# Nanobody substitutions at a helical site on a tail protein

This site on the target, a tail protein, posed a problem of mixed chemistry. Acidic side chains lay among small and hydrophobic residues on its helices, with a tryptophan and several lysines nearby. A binder covering such a surface had to shield nonpolar atoms from water without leaving charged groups buried and unpartnered.

Target sequence: MSKTSEPIALSAPIKRGDTEITEIVLRKPASGELRGLKLTDLLNGDVSATIRLVPRISQPSLTEQEVAAMDPADLYDCADEIAGFLSWKRVKALESQEA

Starting nanobody (VHH): EVQLVESGGGLVQPGGSLRLSCAASGRTSSIKVMAWYRQAPGKGRELVAGILRNGDTAYADSVKGRFTISRDNAKNTLYLQMNSLRPEDTAVYYCAAGVSYRLAINPEDESAWNYWGQGTLVTVSS

In silico complex, binder last:
Amino acid sequence: MSKTSEPIALSAPIKRGDTEITEIVLRKPASGELRGLKLTDLLNGDVSATIRLVPRISQPSLTEQEVAAMDPADLYDCADEIAGFLSWKRVKALESQEA
Amino acid sequence: EVQLVESGGGLVQPGGSLRLSCAASGRTSSIKVMAWYRQAPGKGRELVAGILRNGDTAYADSVKGRFTISRDNAKNTLYLQMNSLRPEDTAVYYCAAGVSYRLAINPEDESAWNYWGQGTLVTVSS
């Protein structure tokens, strides 16, 4: 099973007709699901990259238009969870430790 | 608001072991990253080990294989198991916590950490 985030409670629910989505879960993407995106953009919380990735990994599945319309605070929560999936590697500020 | 309280420091002989604890209280659900730092006399703070809420860990090269960071989510407590201690491990050890996973990109930026404990002294001496 792929790793998933804790539930992300949306401060601005996403409406679908008479219903609404009030929380989502993101799953850890496989490397192939990151095609077309740059890892540095995702780690830095790039808005465009986040809007493109979230539809691929959200539960329930969101459309790109729904993600693009999210409250920015909710989008930031998504971007932060994505950063948590993509790394904690050895401290990068000391890259010379391998030189 | 989050409060961090370290314990478990003390005097130990070289080659010995200690286990440090950091009890977190308050709004702990916001914490995404926790870490241990240490500060030897006359030196700056240095990152020892970190752990993300998602379970991923990182270690400074000087402690790899000797120290283990872990977390008990039910108790909101961070641990550092320190084995094969050396005199150069002598320092005040600090617990730190952050609310964003992006801290893991540059964890040595002390200003990015949201909460700090008061520290616990570890002395490794014959």

All structures and binding effects here were predicted, not measured, and may be mistaken. Numbering ran sequentially along each chain, without an antibody scheme. Every substitution was in the binder, and each variant was compared with its parent, the best design up to that point.

## CDR3 and the target's helical face

I105V shortened a CDR3 side chain whose contacts were unknown, because the starting design could not be placed reliably on the target. Compared with the parent, it produced about the same predicted binding. The variant could not be placed either, so the structures offered no explanation, and the starting design remained the parent.

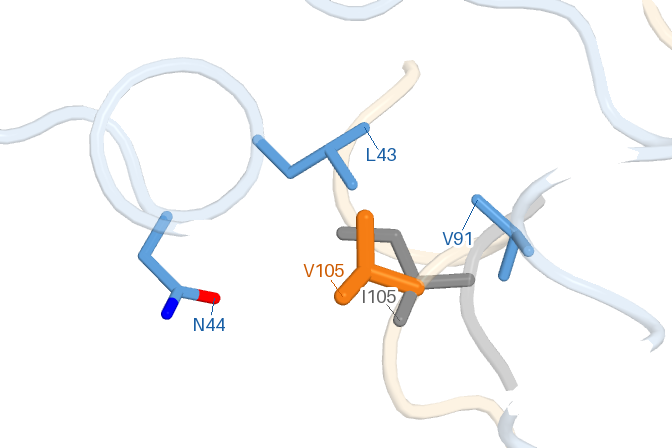
I105V near target L43, N44 and V91, with the old side chain in gray, the new one in orange and target residues in blue. In every panel, a dashed line is a polar contact in that particular model; a bond that most other predictions lack is treated as absent in the text.

R102L replaced a CDR3 arginine, likewise without assignable contacts, with leucine. This variant was predicted to bind more tightly and became the parent. A defined pose emerged, in which L102 lay against target N44, G45, Y76, A79, D80 and A83, and its backbone hydrogen-bonded to target D80. The glycine, alanines and tyrosine ring probably formed a hollow better suited to a compact hydrocarbon than to a long, charged arginine, despite the nearby acid.

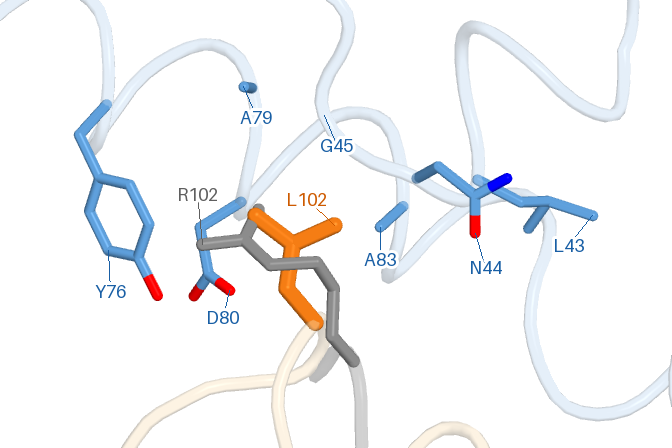
R102L among target N44, G45, Y76, A79, D80 and A83.

S100H/Y101H/I105N altered residues on both sides of that leucine. Binder S100 had hydrogen-bonded to target Y76 and D80, and I105 had rested on target L43. Binder Y101 had covered target D80, E81, A83 and G84, with a backbone hydrogen bond to the aspartate. With these substitutions included, the binder was expected to underperform the parent. No dependable pose remained. Lost hydrogen bonds or lost nonpolar contact could have contributed, but the effects were not separable.

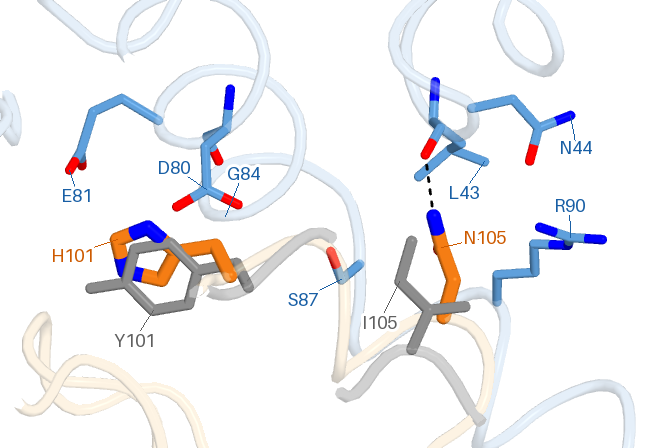
Y101H and I105N near target L43, N44, D80, E81 and G84.

L102S put serine in place of the leucine seated between target G45, Y76 and A83. With it, the modelled association deteriorated sharply, and the binder lost its defined placement. A small hydroxyl side chain probably left the hollow largely unfilled.

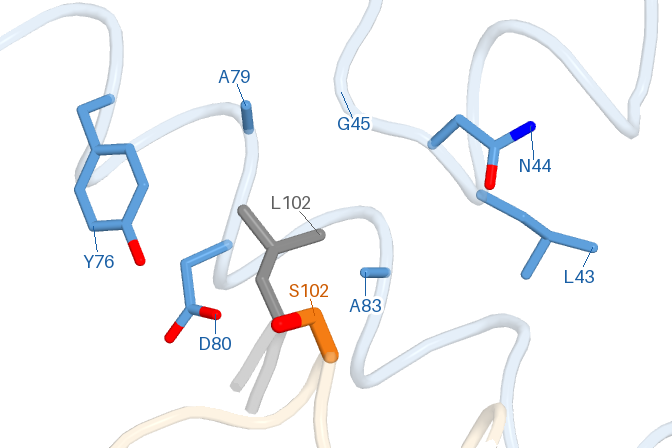
L102S beside target N44, G45, Y76, D80 and A83.

G50L/S100M/L102V changed a CDR2 glycine that grazed target W88, the serine bonded to target Y76 and D80, and the leucine in the hollow. Relative to the parent, the combination produced much looser predicted binding, with no reliable pose. Methionine lacked the serine hydroxyl, valine had less reach than leucine, and position 50 gained considerable bulk. Any of these could have mattered.

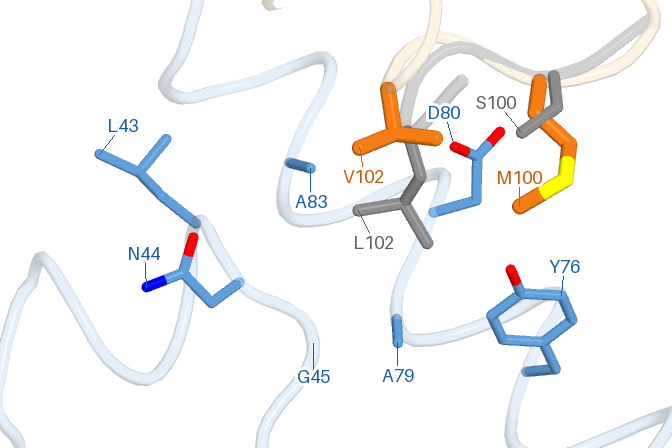
L102V and S100M near target G45, Y76, A79, D80 and A83.

Y101D exchanged the tyrosine lying across target D80, E81, A83 and G84 for aspartate. The prediction flagged it as probably far looser than the parent, and its contacts could not be assigned. The substitution removed a broad ring and would have set a negative charge beside two target carboxylates, a likely source of repulsion.

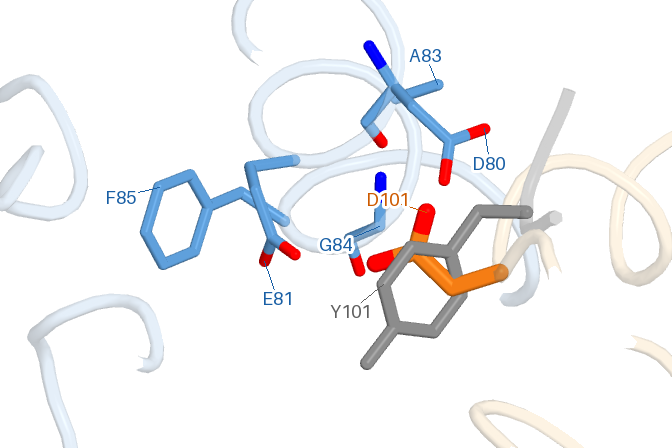
Y101D laid onto the parent's pose, with target D80, E81, A83, G84 and F85.

G50D/Y101N/L102I replaced the glycine near target W88, the tyrosine over target D80 and E81, and the leucine beside target Y76. A binder carrying all three was expected to fall short of the parent. Its position on the target was uncertain. Isoleucine kept leucine's size and hydrophobicity while branching closer to the backbone, but the accompanying substitutions hid whether that shape was tolerated.

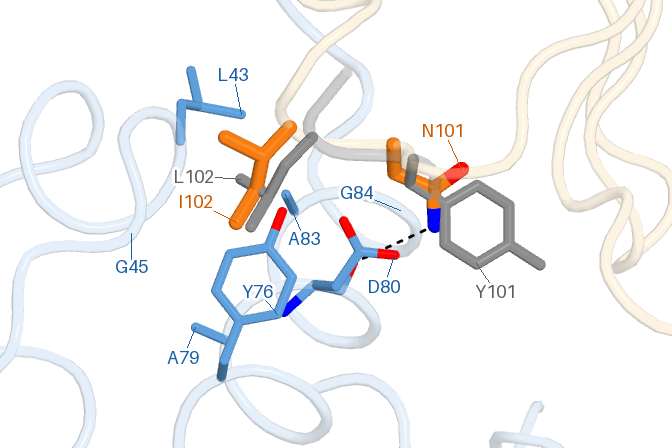
L102I and Y101N near target G45, Y76, D80, A83 and G84.

L52F/Y101A/L102Q changed a CDR2 leucine that leaned on target W88, along with the two CDR3 residues spanning target D80 and A83. With this set, the computed association weakened greatly, and no trustworthy pose was found. Removing the ring and making position 102 polar plausibly undid the CDR3 packing, while the phenylalanine's own effect stayed unknown.

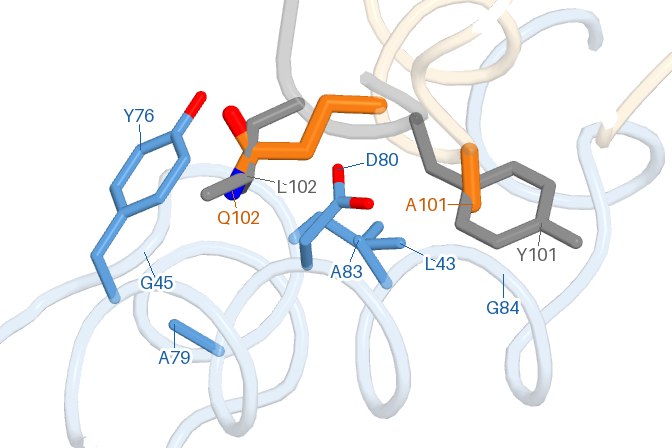
L102Q and Y101A near target Y76, A79, D80, A83 and G84.

Y101V placed a small, branched hydrophobe where tyrosine had touched target D80, E81, A83 and G84. Against the parent, it gave looser predicted binding. Valine retained the backbone hydrogen bond to target D80 and contact with target D80 and A83, but no longer reached the other two residues. The pose also moved: binder K32 traded its salt bridge with target E81 for one with target D77 and came against target D80, while binder D56 met target K3. These new contacts apparently did not make up for the surface the ring had covered.

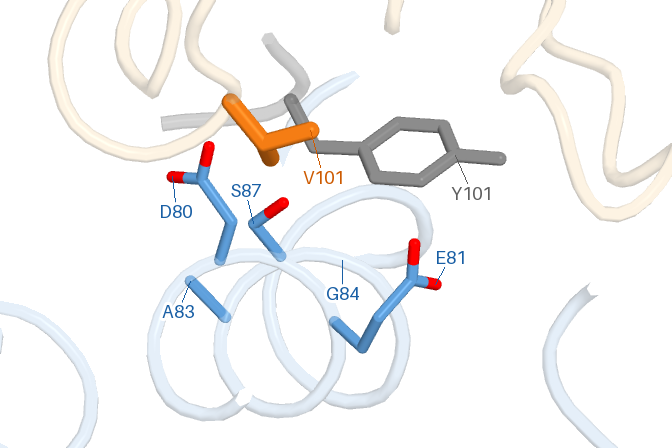
Y101V beside target D80, E81, A83, G84 and S87.

V99H altered a CDR3 valine that only brushed target D80. It was flagged in the prediction as probably looser than the parent. Histidine made the same marginal contact, but binder L102 lost its packing against target G45 and A79, while binder R53 gained a salt bridge to target E6. Position 99 may therefore have acted indirectly, supporting the loop shape that seated the leucine.

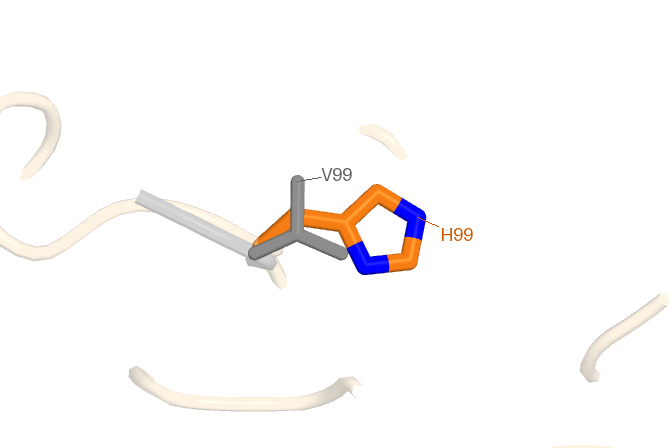
V99H, with no target residue close enough to be drawn.

L102N introduced an amide where leucine had nestled against target Y76, A79 and A83. With asparagine there, the binder was expected to underperform the parent badly, and it had no settled pose. Because asparagine was much nearer to leucine in size than serine had been, the result suggested that the hollow called for nonpolar character as well as bulk.

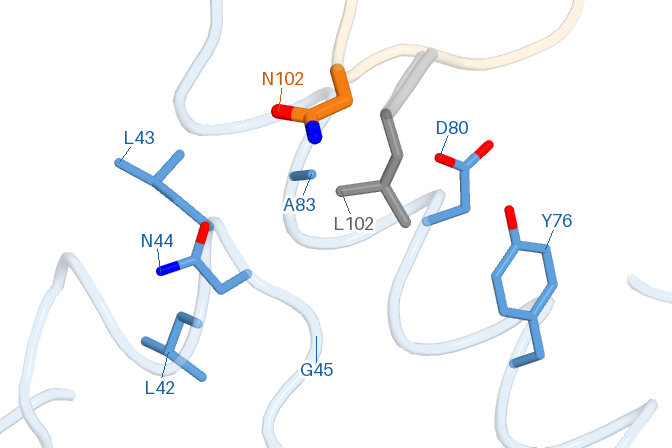
L102N among target L42, L43, N44, G45, Y76, D80 and A83.

A58Y/S100F/Y101G enlarged a CDR2 alanine that touched target W88, replaced the serine bonded to target Y76 and D80, and removed the ring over target E81 and G84. With these changes, the modelled association deteriorated severely. The binder could not be placed with confidence. Losing both CDR3 side-chain interactions was a plausible cause, though no single substitution could be blamed.

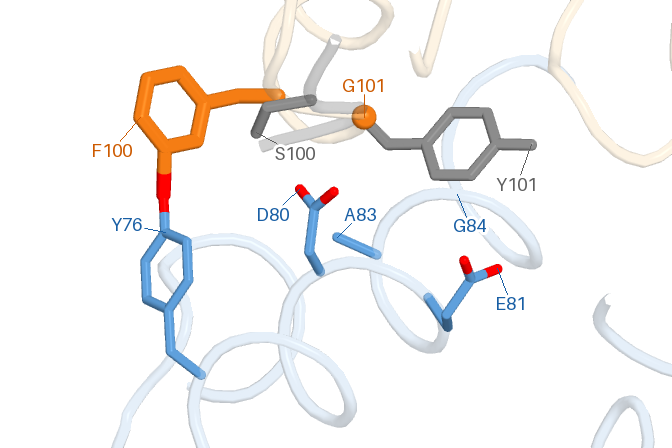
Y101G and S100F near target Y76, D80, E81, A83 and G84.

Y101N, this time alone, replaced the tyrosine that spanned target D80, E81, A83 and G84. Compared with the parent, it produced weaker predicted binding and no clear pose. Acidic, small hydrophobic and neutral polar replacements had each fallen short, which pointed to the breadth of the tyrosine ring as the useful feature. The parent still carried only R102L.

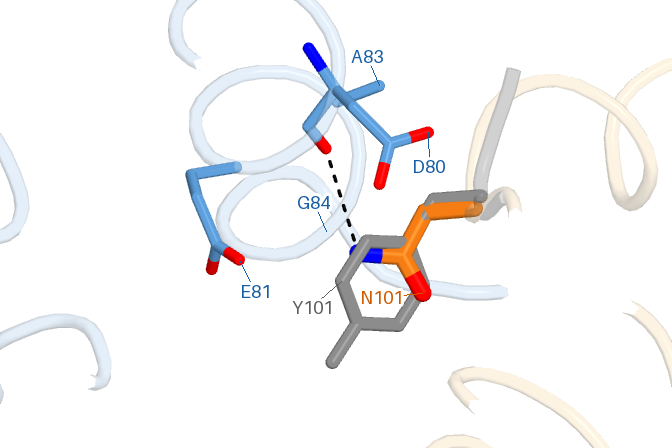
Y101N beside target D80, E81, A83 and G84.

## CDR2 and the surface around target W88

G50A/N54G/A58Y changed three CDR2 residues. Binder G50 had skimmed target W88, N54 had lightly touched target G84, and A58 had rested against target W88. The prediction marked this variant as much tighter, and it became the parent with all three substitutions carried forward.

Binder A50 now packed against target W88, as did Y58, which also lay along target K92 and hydrogen-bonded to it. Binder G54 made only glancing contact with target K3. An added methyl group and an aromatic ring probably enclosed the tryptophan more fully, and glycine may have eased the loop's turn, but the gain could be credited only to the set.

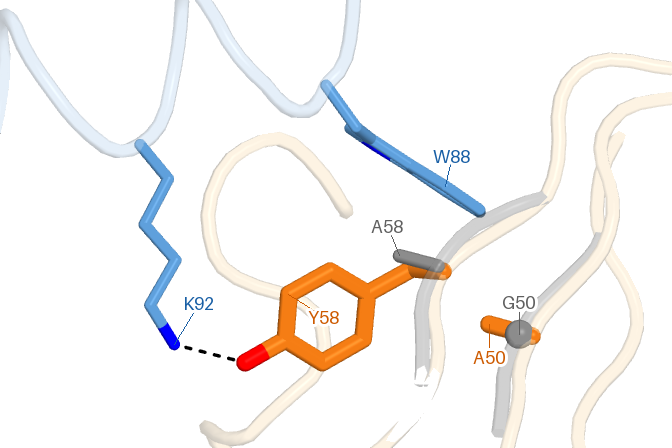
A58Y and G50A with target W88 and K92.

L52K swapped the leucine resting on target W88 for lysine. With this substitution included, the binder was expected to outbind the parent by a wide margin, and it became the new parent. K52 preserved the tryptophan contact and added hydrogen bonds to the backbone of target G84 and S87 and to the side chain of that serine. Lysine probably served two roles, with its methylene chain lying on the indole while its amino group reached oxygen atoms to which leucine could not bond.

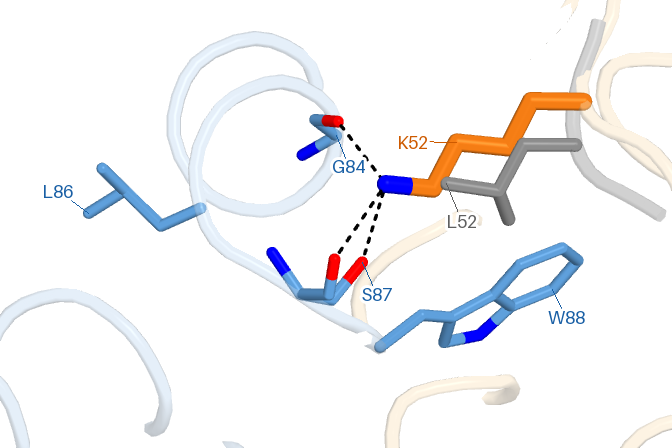
L52K beside target G84, L86, S87 and W88.

Y58L replaced a tyrosine that, in this parent, lay against target W88 and K92 without the earlier hydrogen bond. With leucine, the predicted association seemed to hold. L58 kept the tryptophan contact and lost the one with target K92, suggesting that hydrophobic cover of the indole was sufficient here. The parent retained Y58.

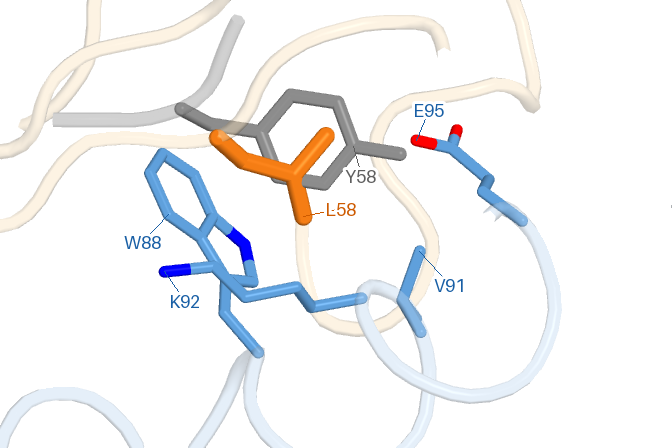
Y58L near target W88, V91, K92 and E95.

T57Q lengthened a CDR2 residue that had only slight contact with target W88. Relative to the parent, it produced roughly equivalent predicted binding. Glutamine grazed target W88 and V91, probably too lightly to matter, and the substitution was not kept.

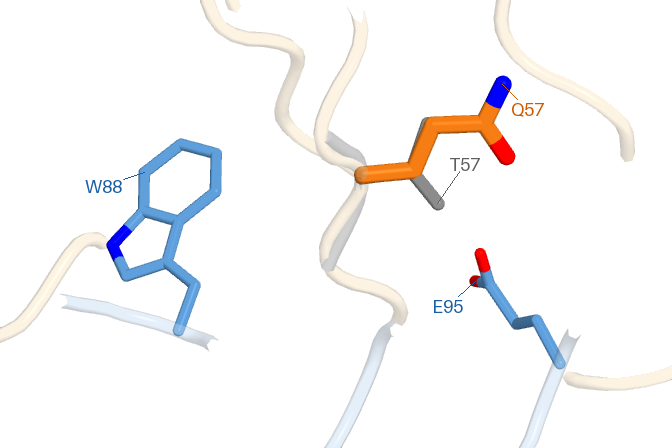
T57Q, with the parent laid onto the variant's pose, near target W88 and E95.

## Polar contacts across CDR2 and CDR3

R53S/S100G/N106H changed an arginine lying against target E6, the serine hydrogen-bonded to target Y76 and D80, and an asparagine that brushed target E95. The prediction flagged it as probably looser than the parent, which was retained. Binder S53 and H106 had no persistent target contact, and G100 only grazed target D80. Loss of the serine's hydrogen bonds was a likely contributor, although loss of the arginine contact could also have counted.

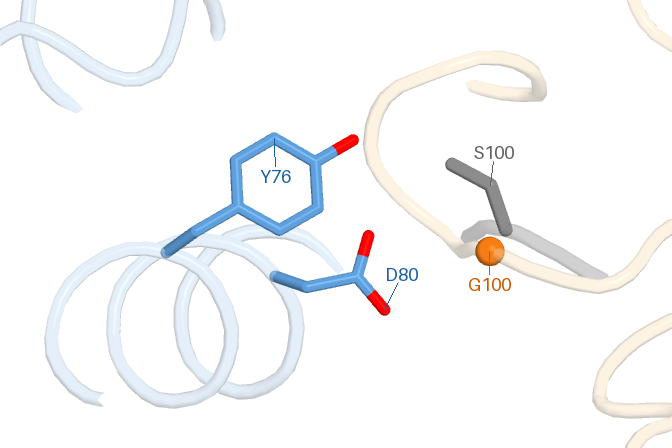
S100G beside target Y76 and D80.

## The interface as a whole

The best design overall carried G50A/L52K/N54G/A58Y/R102L. It had a confidently modelled interface and was predicted to bind far more tightly than the starting nanobody.

Final sequence: EVQLVESGGGLVQPGGSLRLSCAASGRTSSIKVMAWYRQAPGKGRELVAAIKRGGDTYYADSVKGRFTISRDNAKNTLYLQMNSLRPEDTAVYYCAAGVSYLLAINPEDESAWNYWGQGTLVTVSS

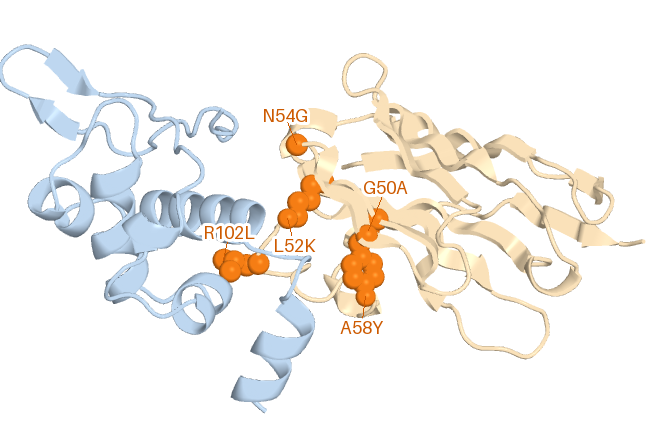
The final complex, with the target in pale blue, the binder in pale orange and side chains that differ from the start as orange spheres.

On the helical face, the predictions favored leucine at binder position 102, filling the hollow around target G45, Y76, A79 and A83, and tyrosine at 101, spreading over target D80, E81, A83 and G84. Both residues hydrogen-bonded to target D80 through their backbones. Binder S100 bonded to target Y76 and D80, and every variant lacking it fared worse, though it was never changed alone. Binder K32 supplied positive charge to target D80 and E81, and I105 covered target L43.

Around target W88, the predictions favored a nonpolar enclosure with a polar link to the adjacent backbone. Binder V33, A50, K52, Y58 and P107 surrounded the tryptophan, and the backbone of binder A104 hydrogen-bonded to it. Lysine at 52 gave the clearest individual gain here, combining packing with hydrogen bonds to target G84 and S87. Binder position 58 accepted tyrosine or leucine, and 57 accepted threonine or glutamine.

The predictions argued against polar or charged side chains at binder position 102, smaller or acidic ones at 101, and histidine at 99. Overall, they favored well-fitted hydrophobic side chains in the hollow and around the tryptophan, with polar groups placed where the target offered them a partner.